Heat shock protein 15 from bacteria presents an awkward surface to bind: it is crowded with arginines and lysines, whose long, flexible side chains are costly to pull out of water. Every structure and every change in binding described here came from computer prediction, with nothing measured at the bench.

The target sequence was: MNANADGVRLDVWLWAARLFKTRSLAKQAIEGGKIEVNDVAPKPARVVHIDDRIRITRGIERMQLRVAAISSSRGPAIQAQALYEETPESREAREKAREMRRLTGAGFDHPPSRPGKHSRRLLREFKEGGR

The starting binder, an 82-residue helical miniprotein, was: SEDEINESDWRFFNRNADLFDEFFDVILREREDQFDRARRRARRRLSRRELRRFRREVRIELFEDDYDEEYEYLFERLFRGL

Backbone model:
């Protein structure tokens, strides 16, 4: 068994699974309370184990998955998808939520929780002293 | 003409994962104070050919989910000095 099988950090694993673009973004999501492992809020350095249950909040969608394999390397989507299995309950809940929004006529009128382009530009300019 | 993914592309990405992570971090967290350090590290590590590949792959990953004008501005500033 190689060192990556039992010693891979949660932030690295999330990145390897292509659930986040970078290890920094995965760490940020963990620190921001967006990730739970076995119903507990983890630290970024938490070691991932096969059969861990991970809940991920990304914008308005929540995703629950089971760790199927361990890797510290990021590869193509097919390899990344083999690292986990989304639970049927998670898939069904996402589909139900989309249907509920459609039936109420709301649709997608609010994108993911990331700040809008205008707000981000203003915040950056403030940080640079208002340039 | 480089839209196929092969083992050398993923080996390049994983071998340089710390550099990719640094570039995404300085862009997404708007750490412009760290641009020069990131540039120096990339120049020391990558050949001219690899820098072109690196730029392309950073851009692809940065905008895989959606486009963001602020991140494109920072991306272009970061790579312009490289």
């Amino acid at each position: 068994m190689n060192a990556n099988a039992d010693g891979v950090r949660l932030d690295v694993w999330l990145w390897a699974a292509r659930l986040f673009k970078t290890r920094s973004l995965a760490k940020q999501a963990i620190e921001g309370g967006k990730i739970e492992v076995n119903d507990v809020a983890p630290k970024p350095a938490r070691v991932v184990h096969i059969d861990d249950r991970i809940r991920i909040t990304r914008g308005i969608e929540r995703m629950q998955l089971r760790v199927a394999a361990i890797s510290s390397s990021r590869g193509p989507a097919i390899q990344a998808q083999a690292l986990y299995e989304e639970t049927p309950e998670s898939r069904e809940a996402r589909e139900k939520a989309r249907e509920m929004r459609r039936l109420t006529g709301a649709g997608f009128d609010h994108p993911p929780s990331r700040p809008g382009k205008h707000s981000r530009r203003l915040l950056r300019e403030f940080k640079e002293g208002g340039r | 003409s480089e839209d196929e993914i092969n083992e050398s592309d993923w080996r390049f990405f994983n071998r340089n994962a710390d550099l990719f992570d640094e570039f995404f971090d300085v862009i997404l967290r708007e750490r412009e104070d760290q641009f020069d350090r990131a540039r120096r590290r990339a120049r020391r590590r990558l050949s001219r050919r690899e820098l072109r590949r690196f730029r392309r792959e950073v851009r692809i990953e940065l905008f895989e989910d959606d486009y963001d004008e602020e991140y494109e501005y920072l991306f272009e500033r970061l790579f312009r000095g490289l």

The first design, N14L/D65L, replaced polar residues in the binder's helix 1 and a loop; their contacts were unknown, since the starting binder could not be placed reliably. It ranked lower and was no easier to place, leaving no structural explanation.

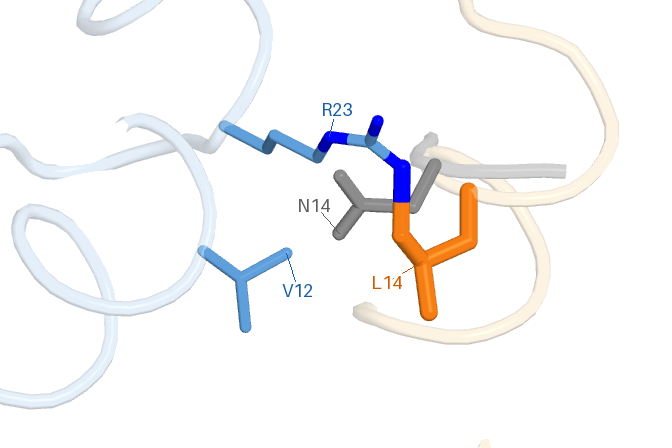
N14L is shown near target Val12 and Arg23, with the old side chain gray, the new one orange and target residues blue. In every panel, a dashed line is a polar contact in that particular model; some don't hold up in repeat predictions, and the text doesn't count them.

Y67E exchanged a loop tyrosine of the starting binder for an acid. Predicted binding improved, and this became the current lead. The binder now had a defined position, although Glu67 made no lasting contact, so general attraction to the basic surface may have helped.

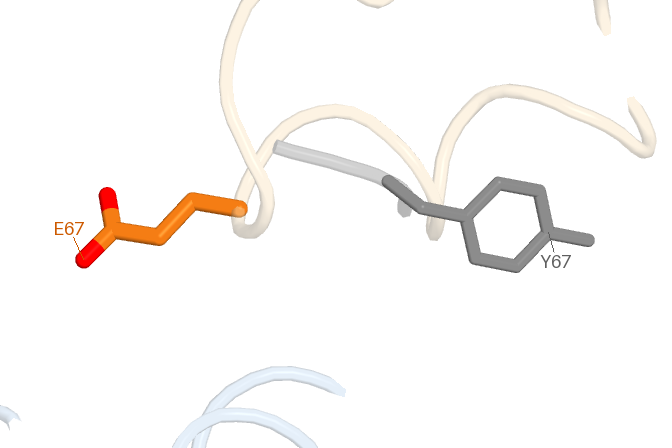
Y67E is shown, with no target residue close enough to draw.

D21L/E70I removed binder Asp21, which lay against target Thr22 and formed a salt bridge with Arg23, and binder Glu70, which grazed target Arg120 and Arg124. It ranked far lower and had no reliable placement. Losing the salt bridge was a plausible cause, but the changes were not separated.

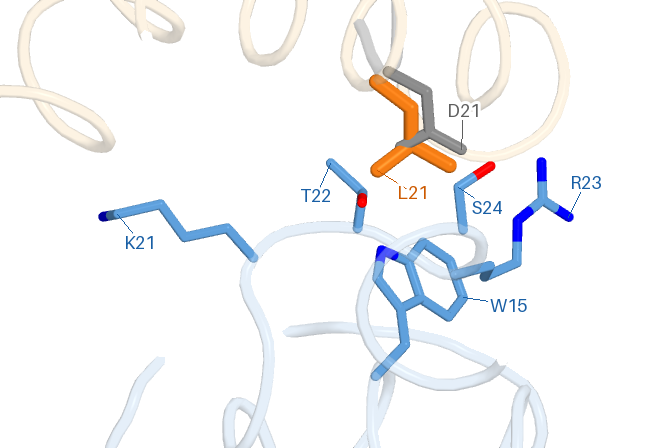
D21L is shown with target Trp15, Thr22 and Arg23.

R29E reversed a charge in helix 1, at a residue without a stable partner. Predicted binding was reduced and the placement became uncertain. The contacts did not explain why, but extra negative charge was evidently not always helpful.

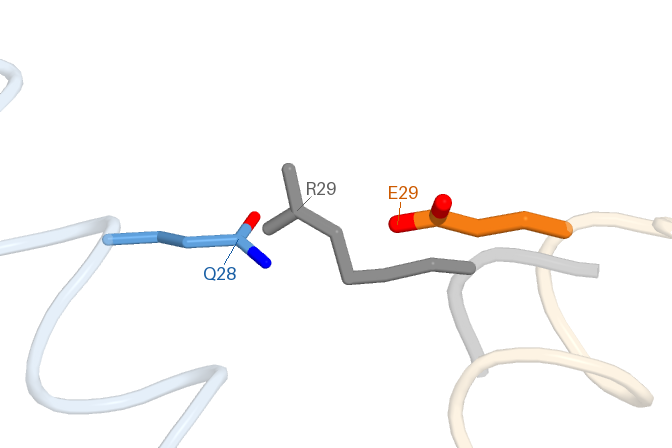
R29E is shown beside target Gln28.

A17V/D18E enlarged two helix 1 residues: the alanine resting on target Trp15 and the aspartate brushing target Arg23. This design ranked lower, with no dependable model of the complex. A branched valine may have fitted poorly against the tryptophan, though D18E could also have contributed.

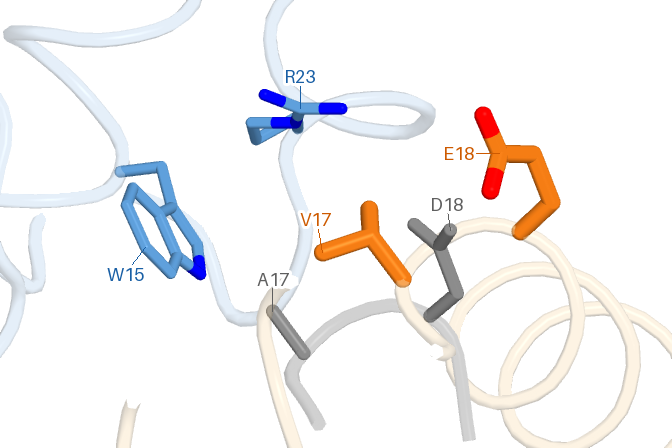
A17V/D18E is shown with target Trp15 and Arg23.

V26L/D66E lengthened side chains in helix 1 and the loop, neither in regular contact with the target. Predicted binding was much stronger, and both changes joined Y67E in the current lead. Neither new residue gained a partner, but the binder shifted, and its Ala17 backbone formed a hydrogen bond to target Arg23. The benefit was probably indirect.

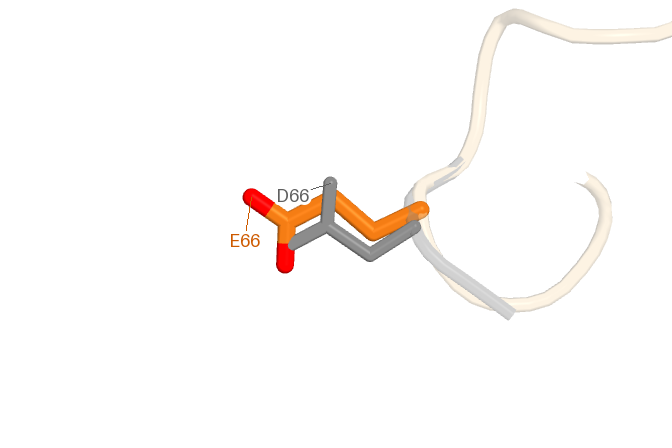
D66E is shown, with no target residue within drawing range.

N14S/E64Y altered binder Asn14, which touched target Ser73 and hydrogen-bonded to the Arg74 backbone, and binder Glu64, a loop residue salt-bridged to target Arg18. The model judged it far less likely to bind and could not position it reliably. Serine may have been too short for the hydrogen bond, and tyrosine lacked the charge for the bridge.

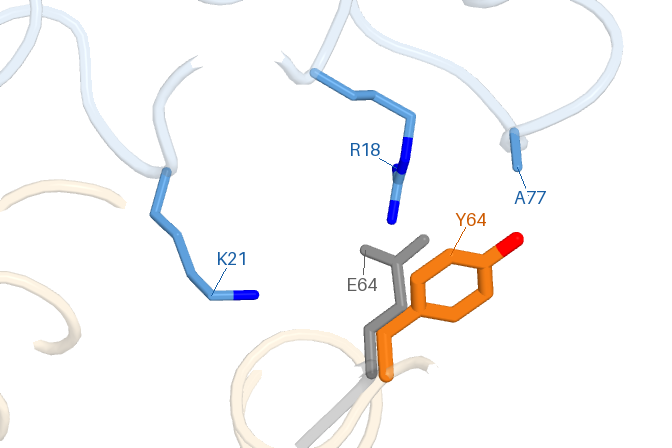
E64Y is shown with target Arg18, Lys21 and Ala77.

E70D shortened a helix 4 acid that by then only skimmed target Pro115. It ranked far lower, and the binder lost its defined position. So marginal a contact could not account for the size of the effect.

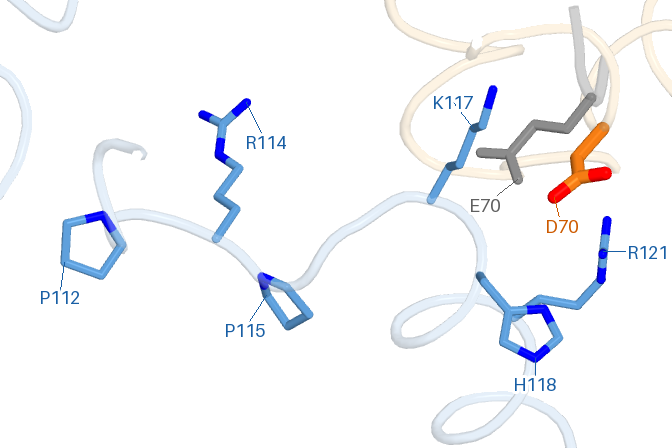
E70D is shown near target Pro115, Lys117, His118 and Arg121.

Q34E/E57V added an acid to helix 2 and removed one from helix 3, both at positions without persistent target contacts. Predicted binding improved greatly, making this the current lead. The binder moved again, yet neither new residue engaged the target. With net charge unchanged, charge distribution or the binder's own packing may have mattered.

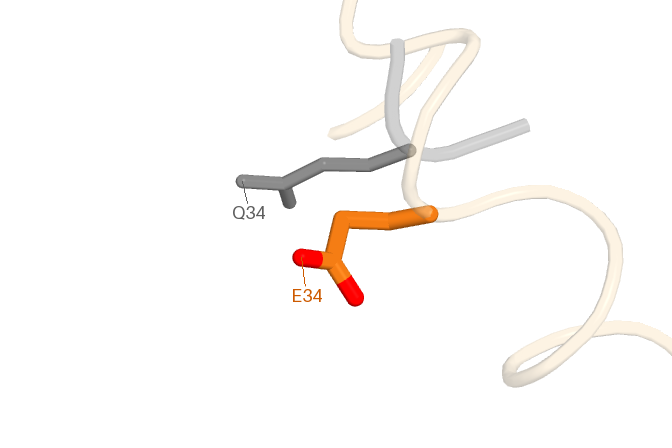
Q34E is shown, with no target residue near enough to include.

E67G/E70Y replaced the unpartnered loop glutamate and binder Glu70, now just within reach of target Arg120. Predicted binding was essentially unchanged, and the current lead stayed. Tyr70 lay against target Arg121, which either added little or offset a cost of the glycine. Glutamate at position 70 was thus dispensable in this setting.

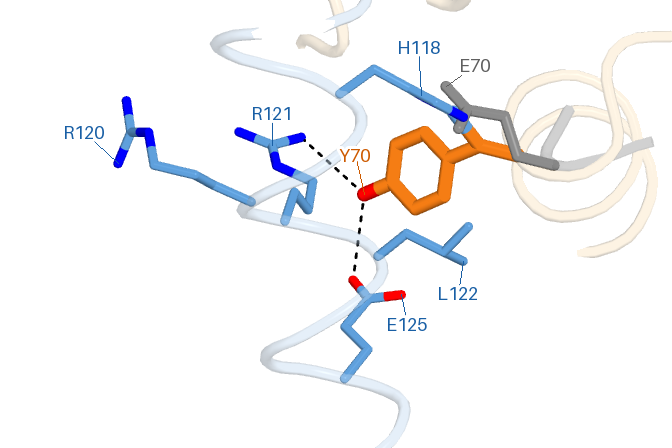
E70Y is shown with target His118, Arg120 and Arg121.

D68E extended a loop aspartate that leaned on target Arg124. It ranked about the same and was not kept. The binder shifted and Glu68 had no consistent partner, suggesting that the original contact contributed little.

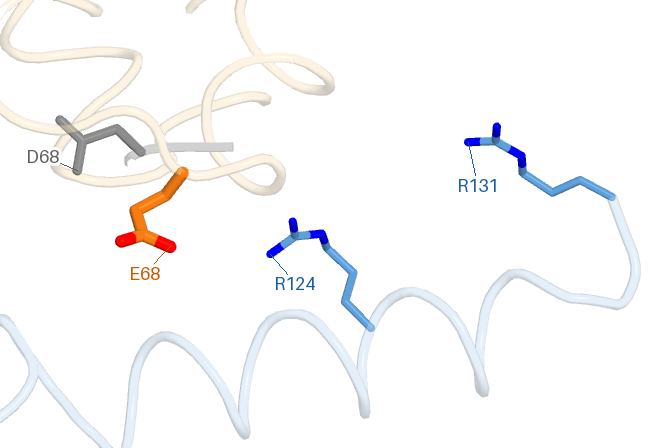
D68E is shown with target Arg124 and Arg131.

F24Y/E61Y changed binder Phe24, which sat against target Thr22, and Glu61 in helix 3, which salt-bridged target Arg18 and Arg74 while its backbone hydrogen-bonded to Lys21. Predicted binding was much weaker. Both tyrosines contacted target Lys21, and Tyr61 added a hydrogen bond to its backbone, but the salt bridges were gone. As the binder moved, its Ala17 lost the bond to Arg23 and its Asp25 let go of Thr22. The new contacts apparently could not repay those losses.

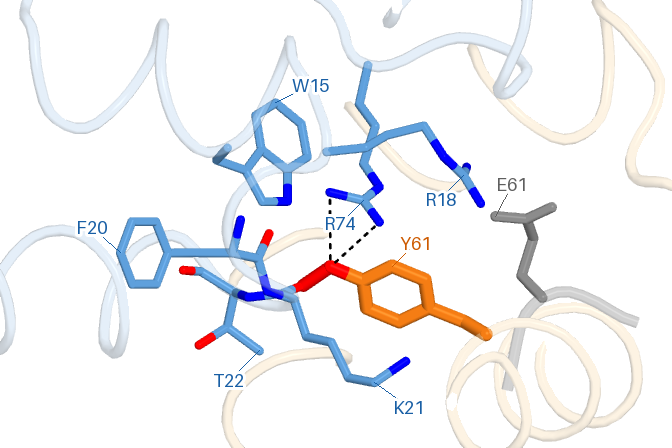
E61Y is shown among target Arg18, Lys21 and Arg74.

A17Q/L28E put polar side chains at two helix 1 positions that rested on target Trp15 and Lys21, respectively. The design ranked far lower. Gln17 still touched Trp15 and hydrogen-bonded to Arg23, while Glu28 met target Leu25 instead of Lys21. Crowding at position 17, or a carboxylate placed against leucine, could have been responsible.

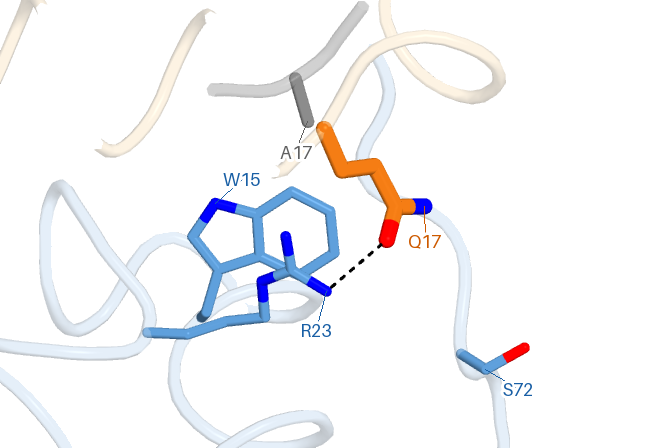
A17Q is shown with target Trp15, Arg23 and Ser72.

R29E was then tried in the newer background, where binder Arg29 hydrogen-bonded to target Ser24 and Gln28. Predicted binding hardly moved, and the change was not retained. Glu29 only brushed Gln28 in a shifted complex. Those hydrogen bonds seemed expendable, and the earlier penalty appeared to depend on context.

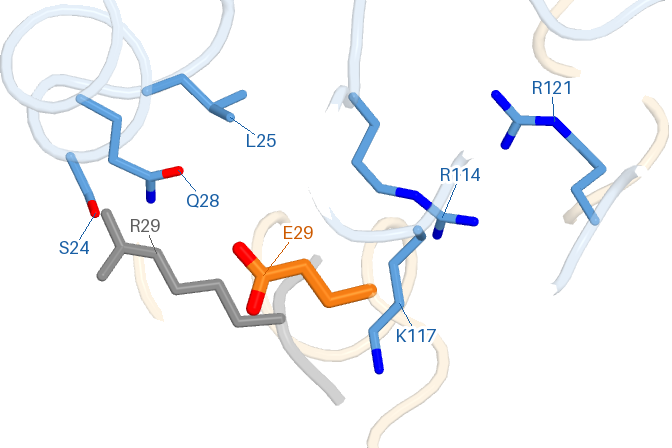
R29E is shown with target Ser24, Leu25 and Gln28.

D18Y/E61W placed aromatics at binder Asp18, on the fringe of target Arg23, and Glu61, the partner of target Arg18 and Arg74. Predicted binding fell sharply, and no trustworthy placement remained. Tryptophan's inability to form the salt bridges was a likely reason.

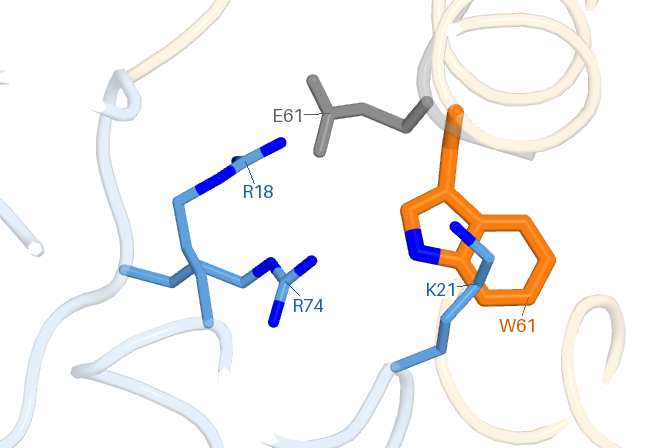
E61W is shown with target Arg18, Lys21 and Arg74.

F13L/D68I changed Phe13 in helix 1, nestled against target Trp15 and Arg74, and the loop aspartate beside target Arg124. It ranked lower. Leu13 kept only Trp15, Ile68 had no stable contact, and the shifted binder lost its Ala17 backbone bond. Since D68E had shed the Arg124 contact harmlessly, the missing ring was the likelier cause, though Ile68 also removed a charge.

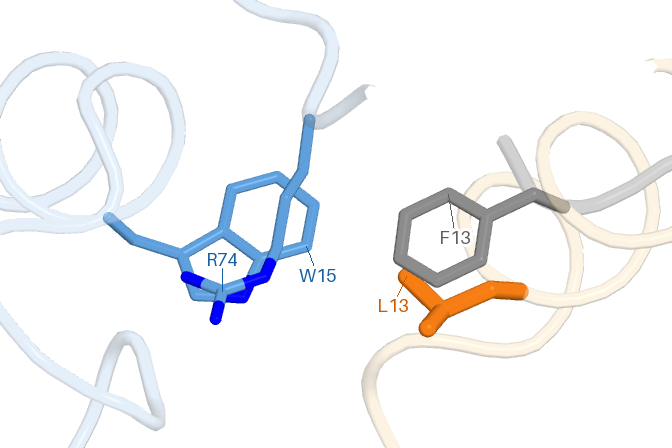
F13L is shown with target Trp15 and Arg74.

D18N/E61W combined a milder replacement near target Arg23 with the same tryptophan in place of the bridging glutamate. It too ranked far lower and could not be placed with confidence. The similar result with two very different residues at position 18 pointed toward E61W, although both designs also lost the charge of Asp18.

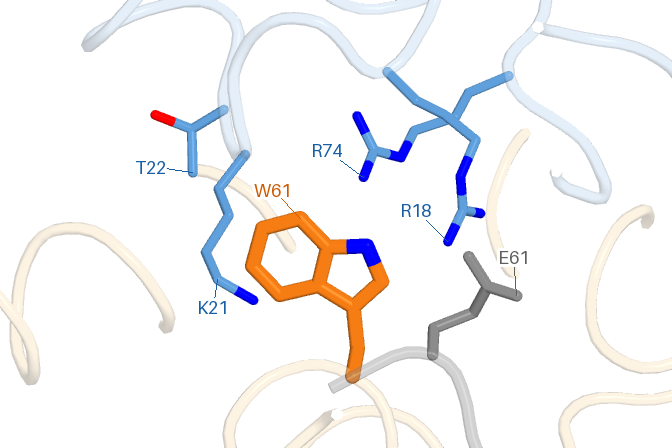
E61W is shown with target Arg18, Lys21, Thr22 and Arg74.

F13E/E61Q turned the ring against target Trp15 and Arg74 into an acid, and the glutamate bridging target Arg18 and Arg74 into an amide. By the model, it was much less likely to bind, and its position was unresolved. Glutamine preserved size but not charge, consistent with a need for the carboxylate, but losing Phe13 might have been enough alone.

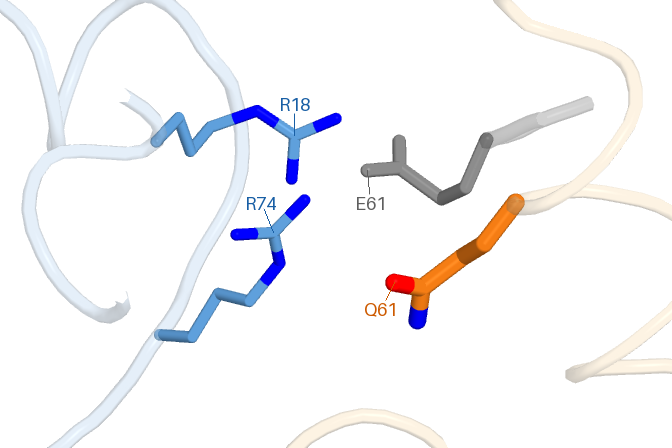
E61Q is shown with target Arg18 and Arg74.

The best design overall carried V26L/Q34E/E57V/D66E/Y67E and ranked far higher than the start, with a confidently predicted interface. Its sequence was: SEDEINESDWRFFNRNADLFDEFFDLILREREDEFDRARRRARRRLSRRELRRFRRVVRIELFEDEEDEEYEYLFERLFRGL

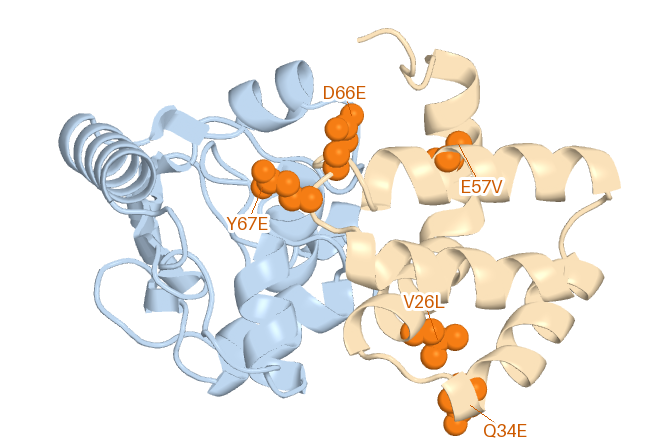
The final complex is shown with the target pale blue, the binder pale orange and side chains that differ from the start as orange spheres.

None of the retained changes contacted the target steadily; they seemed to help existing residues settle into place. The predictions favored a binder whose helix 1 offered aromatic rings, Trp10 against target Arg74, Gly75 and Pro76 and Phe13 against target Trp15 and Arg74, followed by a small Ala17 beside Trp15. Along the same helix, Asn14 bonded to the target's Arg74 backbone, the acids Asp21 and Asp25 engaged Arg23 and Thr22, and the nonpolar Phe24 and Leu28 covered Thr22 and Lys21. Beyond it, the predictions favored carboxylates at binder Glu61, bridging target Arg18 and Arg74, and Glu64, also paired with Arg18. Binder Tyr71 rested on target Arg124 but was never varied, while the contacts of binder Arg29 and Asp68 looked dispensable.

The changes to avoid, judging mostly from paired substitutions, were neutralizing binder positions 21, 61 or 64, enlarging position 17, and removing the ring at 13. For this basic surface, the predictions favored acids placed at particular arginines around a snug aromatic patch, more than negative charge added just anywhere.